# Nanobody mutations against a metal-sulfur cluster assembly factor

The target is a metal-sulfur cluster assembly factor from Pallidibacillus.

Target sequence: MTIEDKIYEELKFVFDPEFGVSIVDLGYIYQLHVDEQYNVKITMTCISESVQIQDWLKSGVEFAVASVDGIKSVTVELVSEPKWNPSMMKKSIKNELIGIKEK

Starting nanobody, numbered sequentially like the target: QVQLVESGGGLVQPGGSLRLSCAASGFTVEDAQMYWVRQAPGKGPEWLSHMPADSDKTKYTDSVKGRFTISRDNAKNTLYLQMNSLKPDDTAVYYCVAATQSRLPKAYWGQGTQVTVSS

Predicted structure:
């Protein structure tokens, strides 16, 4: 398992509080970069415009990445571009959400 | 219906200890991803600790490692945070967070409990 794979395994446990779905499955992670000194940069988005939710997600990502052995630092950049859309979701999760909406 | 109720907060002197409780209903704490998160006034939230579902491999953020201990009591369906060697910087509202692993997993928060560390 690569260091990137270990990071993604931890990120699976960071849930969007409005949807209750993993941010990995929602497609919130746009870029993950690990340099030679194990400094991690994550570029991510979220659907919510709430600053409180955005801050909670950013802090959750920081916590998740920092728990991987060998990581030196974590930088999380929350971006609004490219704009998130439903096609970024994992296919199986999108089908579940549509099914709930239809009753 | 899922509900999380935190308790055990209060005023304590630096160096003191508190044990926070999070009583859960509507799900089994052993089956959920459980977290403690705190937020101090005017600051961003800080995720402190994680108790994985069906596991005792707990994790902590560096600022509390060695001082705080997450645990659960499955018979009481309750999560705990034992906080020792408290510092003024630990002053915050403490929240219990659950992420369930049902068909449509959801995250739930309690109302929070205030911890104030002051001489």
């Amino acid at each position: 398992m690569t260091i990137e794979d270990k990071i993604y395994e931890e990120l699976k446990f960071v849930f969007d509080p409005e949807f209750g779905v993993s941010i990995v499955d929602l497609g919130y992670i746009y870029q993950l970069h690990v340099d030679e000194q194990y400094n991690v940069k994550i570029t991510m988005t979220c659907i919510s415009e709430s600053v409180q939710i955005q801050d909670w997600l950013k802090s959750g990502v920081e916590f998740a990445v920092a728990s991987v052995d060998g990581i030196k630092s974590v930088t999380v950049e929350l971006v609004s571009e490219p704009k998130w859309n439903p096609s970024m979701m994992k296919k199986s999760i999108k089908n579940e959400l549509i099914g709930i909406k239809e009753k | 219906q899922v509900q999380l109720v935190e308790s055990g907060g209060g005023l304590v002197q630096p160096g003191g200890s508190l044990r926070l409780s999070c009583a859960a209903s509507g799900f089994t704490v052993e089956d959920a991803q459980m977290y403690w998160v705190r937020q101090a006034p005017g600051k961003g939230p800080e995720w402190l600790s994680h108790m994985p579902a069906d596991s005792d491999k707990t994790k902590y953020t560096d600022s509390v490692k060695g001082r705080f201990t997450i645990s659960r009591d499955n018979a009481k369906n309750t999560l705990y945070l034992q906080m020792n060697s408290l510092k003024p910087d630990d002053t915050a509202v403490y929240y219990c967070v659950a992420a369930t692993q049902s068909r449509l997993p959801k995250a739930y928060w309690g109302q929070g409990t205030q911890v104030t560390v002051s001489s």

All structures and binding effects described here are predicted by computer, not measured in a laboratory.

## Glutamine 33 to tyrosine, proline 105 to leucine

The nanobody's Gln33, in CDR1, rests against target Phe13, while its CDR3 Pro105 grazes Phe15, Phe19, Gly20 and Val21. How does replacing both compare with the starting design, our reference?

The variant is expected to be a weaker binder. It has no reliable pose, and neither mutation can be singled out.

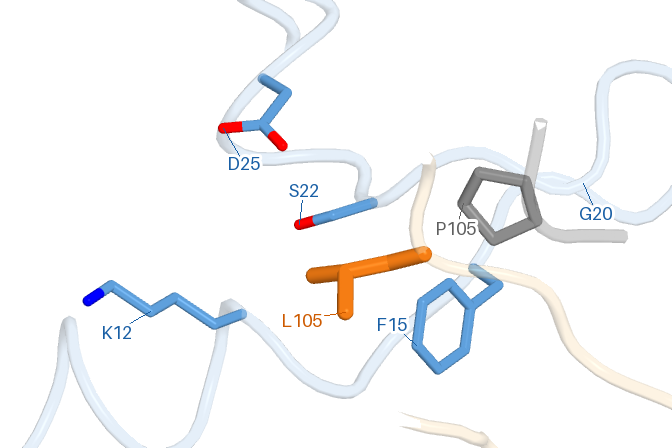
Proline 105 to leucine near target Phe15 and Gly20, with the old side chain gray, the new one orange and target residues blue. Only one of the repeated predictions is pictured each time, with dashes for its possible hydrogen bonds; the discussion ignores those that don't recur across predictions.

## Glutamine 33 to asparagine

Does shortening Gln33 on target Phe13 matter?

Predicted binding is about the same. Asn33 still touches the ring, so a shorter amide seems sufficient.

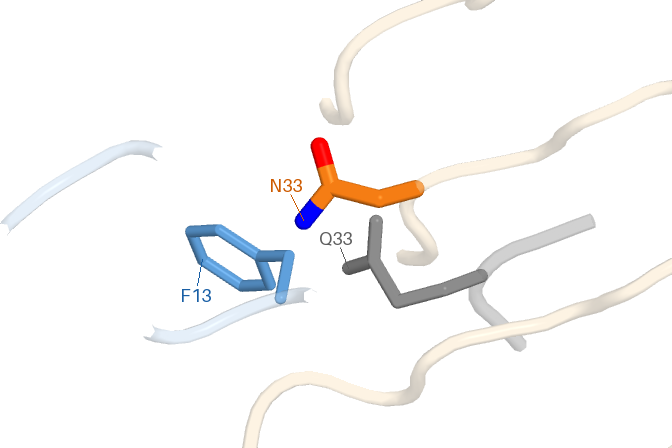
Glutamine 33 to asparagine beside target Phe13.

## Alanine 99 to isoleucine

Ala99 in CDR3 touches target Phe15. What does a larger, branched side chain do?

Little change in binding is expected. Ile99 meets the same ring and gains no new partner.

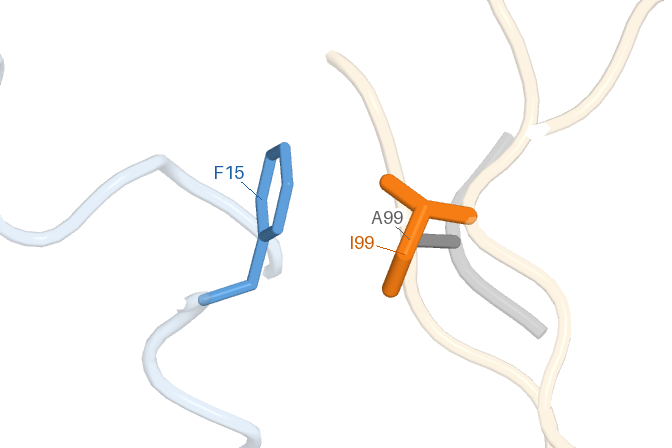
Alanine 99 to isoleucine beside target Phe15.

## Glutamine 33 to arginine

What if Gln33, against target Phe13, becomes positively charged?

The variant is expected to bind about as well as the reference. Arg33 keeps Phe13 and forms a salt bridge with target Glu10, perhaps offset by the cost of shedding water.

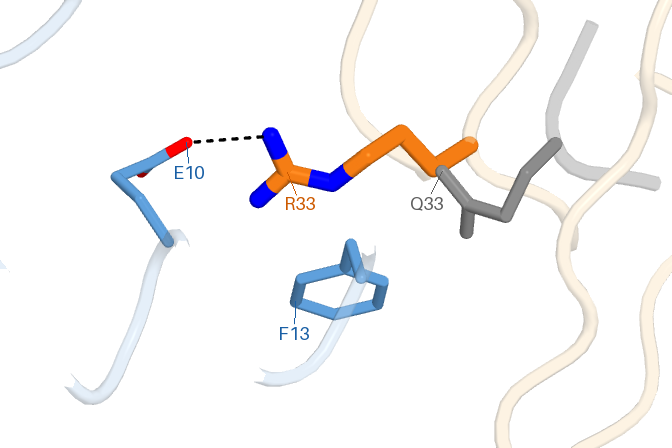
Glutamine 33 to arginine with target Glu10 and Phe13.

## Tyrosine 35 to phenylalanine

Tyr35 in CDR1 hydrogen-bonds to the backbone of target Phe13. What follows from removing its hydroxyl?

This variant is expected to be a stronger binder and becomes the reference. Phe35 packs against Phe13, suggesting that nonpolar contact is worth more here than the hydrogen bond.

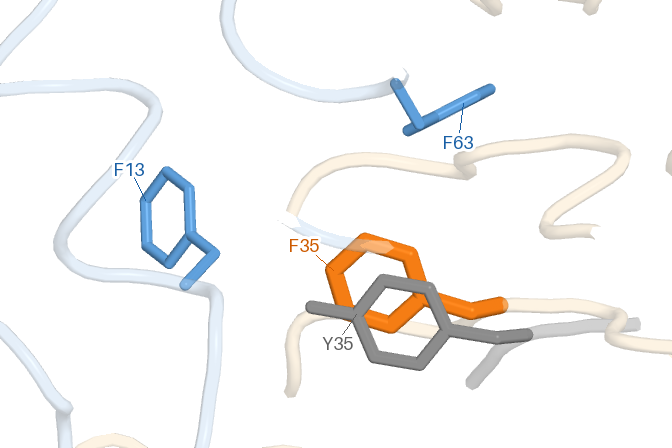
Tyrosine 35 to phenylalanine with target Phe13 and Phe63.

## Alanine 99 to tryptophan

How does a double ring fare in place of Ala99, which touches target Phe15?

A much stronger binder is expected, and Trp99 joins Phe35 in the reference. It spreads across target Phe13, Phe15, Gly20, Val21 and Ser22 and hydrogen-bonds to the Gly20 backbone. The nanobody's Phe35 switches from Phe13 to Phe15, and its Trp47 gains Val14 and Phe15. The broad indole probably covers loop surface that isoleucine cannot reach.

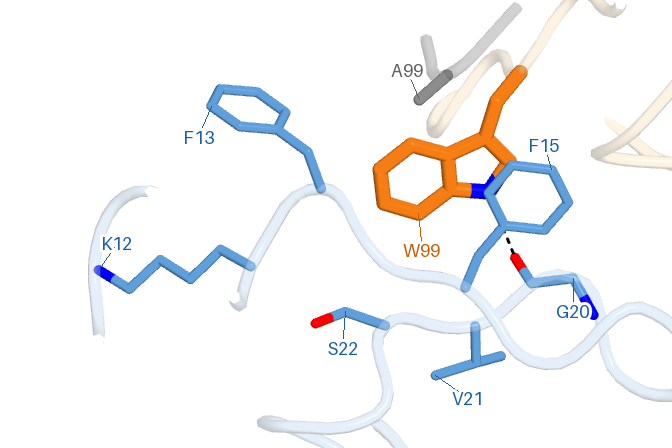
Alanine 99 to tryptophan with target Phe13, Phe15 and Gly20 through Ser22.

## Valine 97 to threonine, tryptophan 99 to arginine

In CDR3, Val97 brushes target Phe15 and Trp56, and Trp99 covers the loop around Gly20. What happens when both become more polar?

The variant is expected to be a much weaker binder. Thr97 contacts Trp56, but Arg99 keeps only Phe15, which the nanobody's Phe35 and Trp47 lose. Removing the indole is a plausible cause, though it is not isolated here.

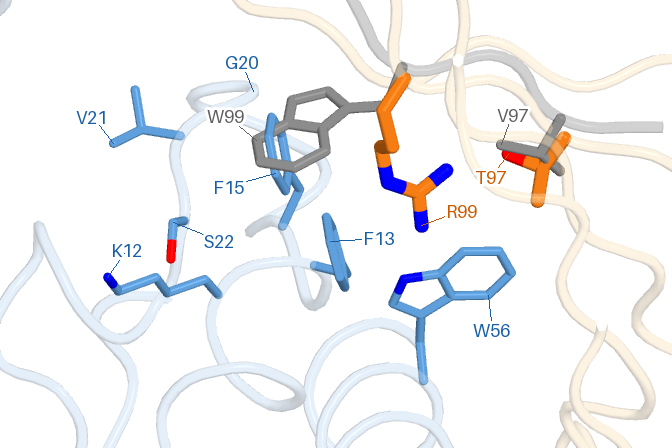
Tryptophan 99 to arginine and valine 97 to threonine with target Phe15, Gly20 and Trp56.

## Glutamine 33 to phenylalanine

Gln33 lies on target Phe13. How does a ring do in its place?

A far weaker binder is expected. No dependable pose emerges, so contacts cannot explain the loss.

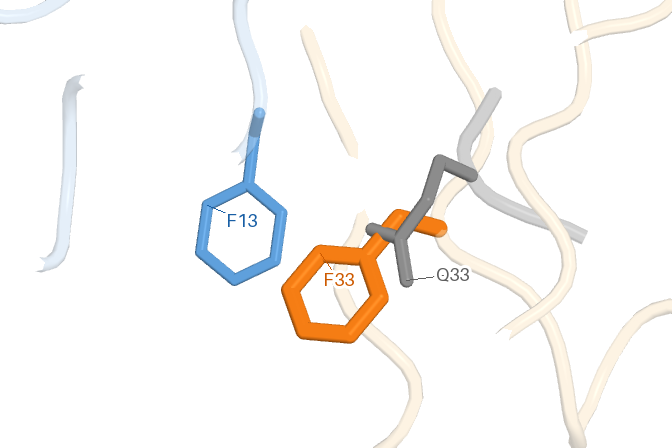
Glutamine 33 to phenylalanine beside target Phe13.

## Phenylalanine 35 to valine, lysine 59 to asparagine

Phe35 contacts target Phe15, while CDR2 Lys59 forms a salt bridge with Glu10 and touches Phe63 and Ser67. What does shortening both do?

The result is expected to be a much weaker binder. Val35 only skims Trp56, Asn59 lacks the salt bridge, and the nanobody's Trp99 loses Phe13 and Ser22. Either mutation could be responsible.

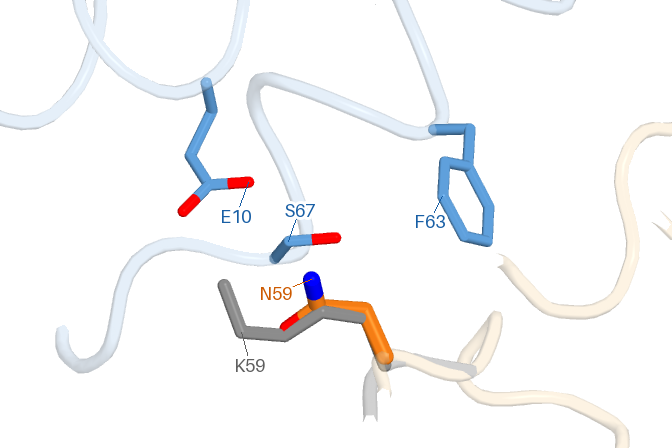
Lysine 59 to asparagine with target Glu10, Phe63 and Ser67.

## Leucine 104 to tyrosine

Leu104 in CDR3 touches target Ile100. Does an aromatic replacement make a difference?

Predicted binding is essentially unchanged. Tyr104 keeps the same partner, suggesting a tolerant spot.

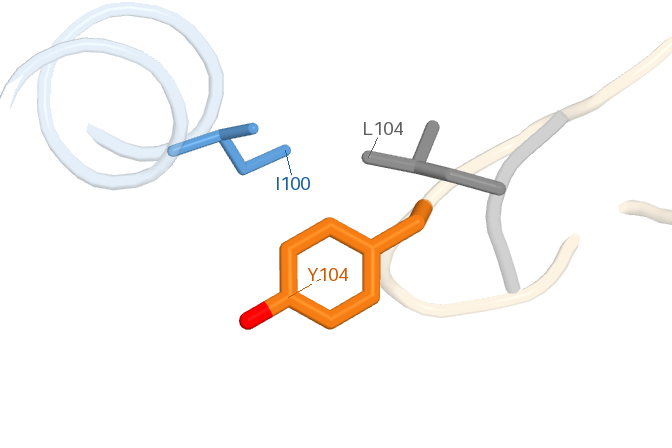
Leucine 104 to tyrosine beside target Ile100.

## Glutamine 33 to leucine

What if Gln33, on target Phe13, keeps roughly its size but turns nonpolar?

This is expected to be a far weaker binder, with no trustworthy pose. Since asparagine and arginine are tolerated in the starting design, polarity may matter more than size here.

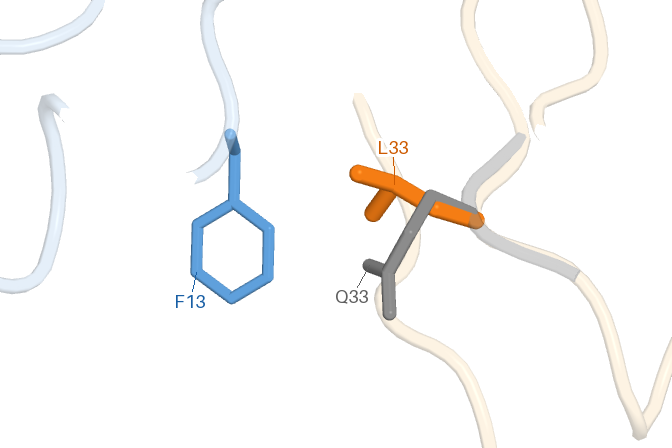
Glutamine 33 to leucine beside target Phe13, with the variant laid onto the reference pose.

## Tryptophan 99 to glutamate

Trp99 spans target Phe13, Phe15 and Gly20 through Ser22. How does an acid compare?

The variant is expected to be a much weaker binder. Glu99 retains only Phe15, and a small, charged group probably suits this largely nonpolar patch poorly.

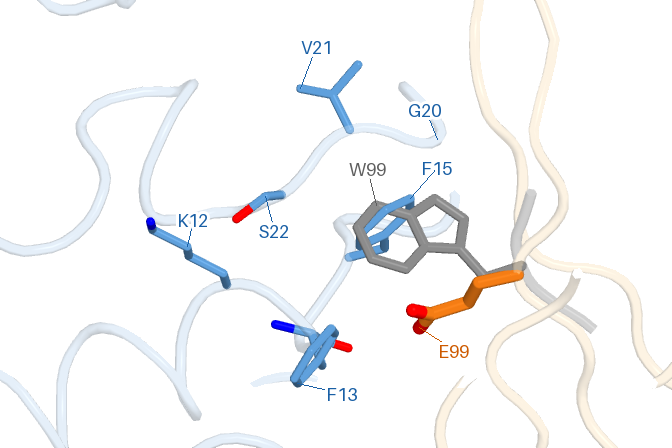
Tryptophan 99 to glutamate with target Phe13, Phe15 and Gly20.

## Phenylalanine 35 to leucine, leucine 104 to phenylalanine

Phe35 meets target Phe15, and Leu104 meets target Ile100. What comes of swapping them?

A much weaker binder is expected. Leu35 hardly reaches Phe15, and Phe104 moves to target Ile93 and Glu96. Because position 104 tolerates tyrosine, the missing ring at 35 is the likelier, though unproven, cause.

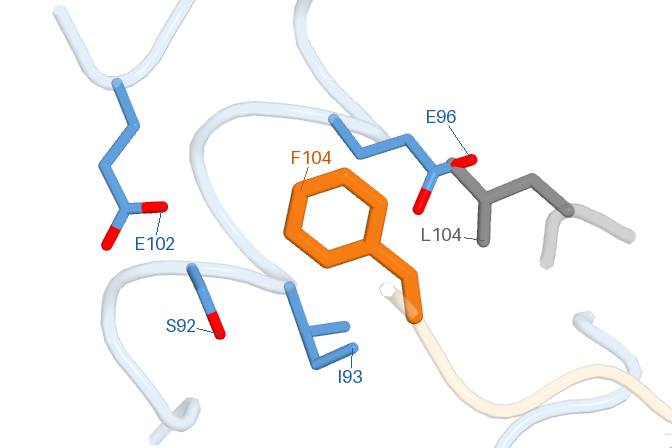
Leucine 104 to phenylalanine near target Ile93 and Glu96, with the old binder laid onto the new pose.

## Tryptophan 99 to valine

What happens if Trp99, lying across target Phe15 and the Gly20 loop, becomes small but stays hydrophobic?

The variant is expected to be a far weaker binder. Val99 touches only Phe15, which the nanobody's Phe35 and Trp47 lose. Hydrophobicity without reach appears insufficient.

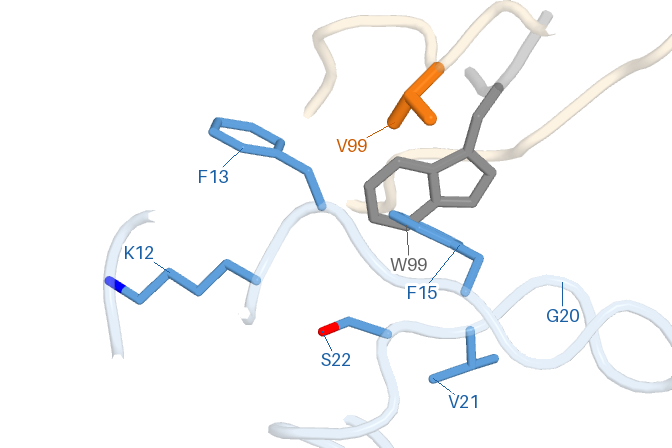
Tryptophan 99 to valine with target Phe13, Phe15 and Gly20.

## Glutamine 33 to leucine, alanine 107 to asparagine

Gln33 contacts target Phe13, and CDR3 Ala107 contacts Phe15. How does this pair of mutations fare?

A much weaker binder is expected, and its placement is uncertain. Leu33 alone gives a similar result, so little is learned about Asn107.

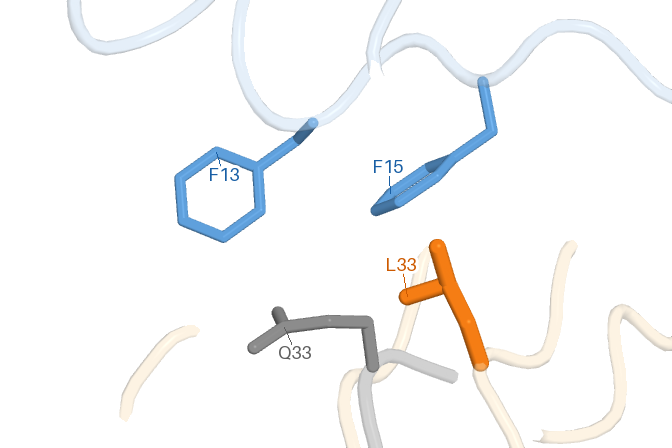
Glutamine 33 to leucine near target Phe13 and Phe15.

## Phenylalanine 35 to asparagine, valine 97 to isoleucine

Phe35 sits against target Phe15, while Val97 grazes Phe15 and Trp56. What if the first turns polar and the second grows?

The variant is expected to be a far weaker binder and has no credible pose. This fits a preference for a ring at 35, although Ile97 may contribute.

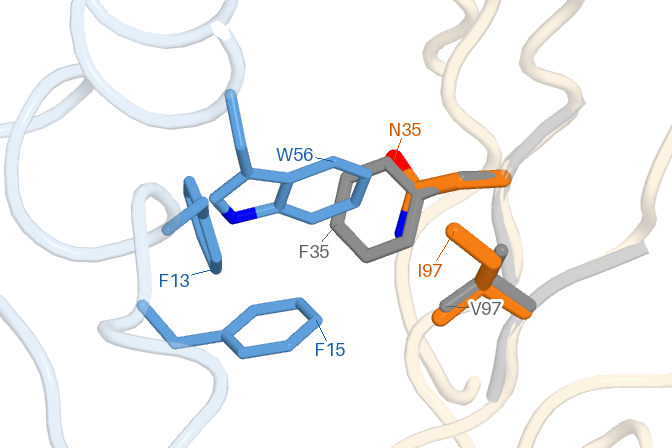
Phenylalanine 35 to asparagine and valine 97 to isoleucine near target Phe13, Phe15 and Trp56, with the variant laid onto the reference pose.

## Tryptophan 99 to lysine, leucine 104 to phenylalanine

Trp99 hydrogen-bonds to target Gly20 and covers its surroundings, while Leu104 touches target Ile100. What do these replacements do together?

A weaker binder is expected. Lys99 reaches Phe15 and Gly20 without the hydrogen bond, and Phe104 contacts target Val21, Glu96 and Leu97. These contacts may partly compensate for the indole, but the two effects cannot be separated.

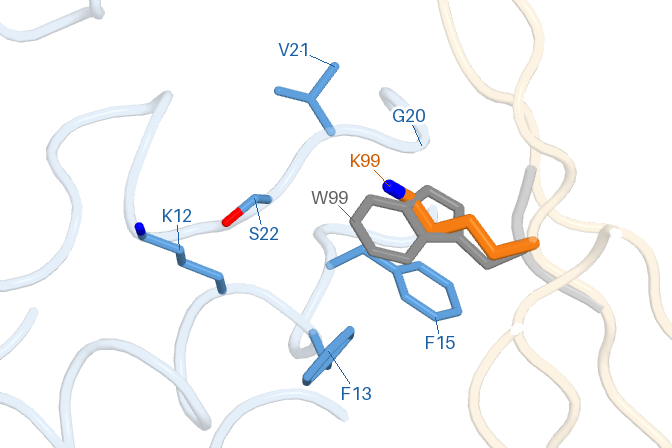
Tryptophan 99 to lysine with target Phe15, Gly20 and Val21.

## Glutamine 101 to tyrosine, alanine 107 to tyrosine

In CDR3, Gln101 has no lasting target contact, and Ala107 touches Phe15. What is the effect of two tyrosines?

This variant is expected to be a stronger binder and becomes the reference. Tyr107 hydrogen-bonds to the Phe15 backbone and lies against Phe15, Pro17 and Trp56, while Tyr101 only brushes Phe13 and Phe15.

The pose also shifts. The nanobody's Phe35 and Trp47 leave Phe15, Lys59 loses its salt bridge, and His50 gains a hydrogen bond to target Glu10. Contacts point to Tyr107 as the larger contributor, but neither mutation is tested alone.

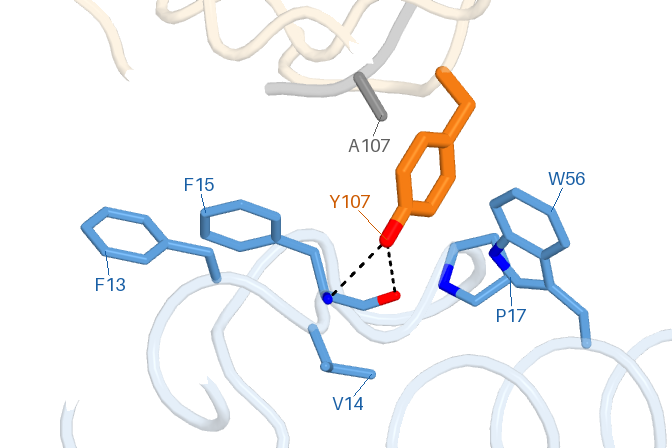
Alanine 107 to tyrosine with target Phe15, Pro17 and Trp56.

## The resulting design and the target's preferences

The best design carries Phe35, Trp99, Tyr101 and Tyr107. Its interface is confidently modelled, and it is expected to be a much stronger binder than the starting nanobody.

Final sequence: QVQLVESGGGLVQPGGSLRLSCAASGFTVEDAQMFWVRQAPGKGPEWLSHMPADSDKTKYTDSVKGRFTISRDNAKNTLYLQMNSLKPDDTAVYYCVAWTYSRLPKYYWGQGTQVTVSS

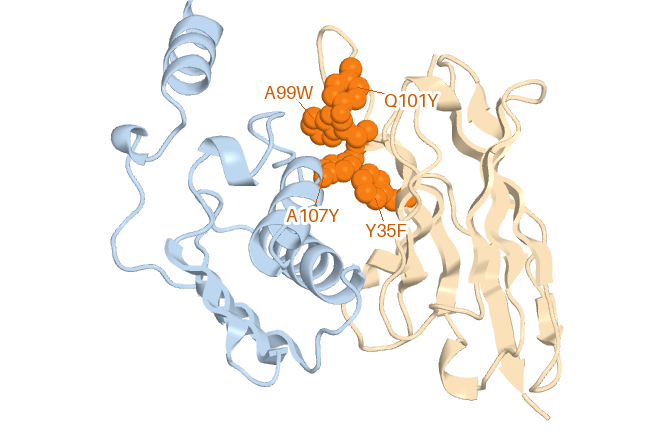
The final complex, with the target pale blue, the nanobody pale orange and the mutated side chains as orange spheres.

The predictions favor large aromatic side chains around the target's Phe13, Phe15 and Gly20. Tryptophan at nanobody position 99 gives the largest gain. Phenylalanine is preferred at 35, though its packing on Phe15 is lost in the final pose. Tyrosines at 101 and 107 help as a pair, with Tyr107 bridging target Phe15 and Trp56.

The nanobody's framework residues Val37, Pro45, Trp47, Thr61 and Trp109, all unmutated, cover the target helix bearing Trp56 and Phe63. At the polar edge, its His50 bonds to target Glu10 and its Lys65 pairs with Asp69.

The predictions favor keeping position 33 polar and allow leucine or tyrosine at 104. They argue against leucine or phenylalanine at 33, small or charged replacements for Trp99 and, on evidence from paired mutations only, removing the ring at 35.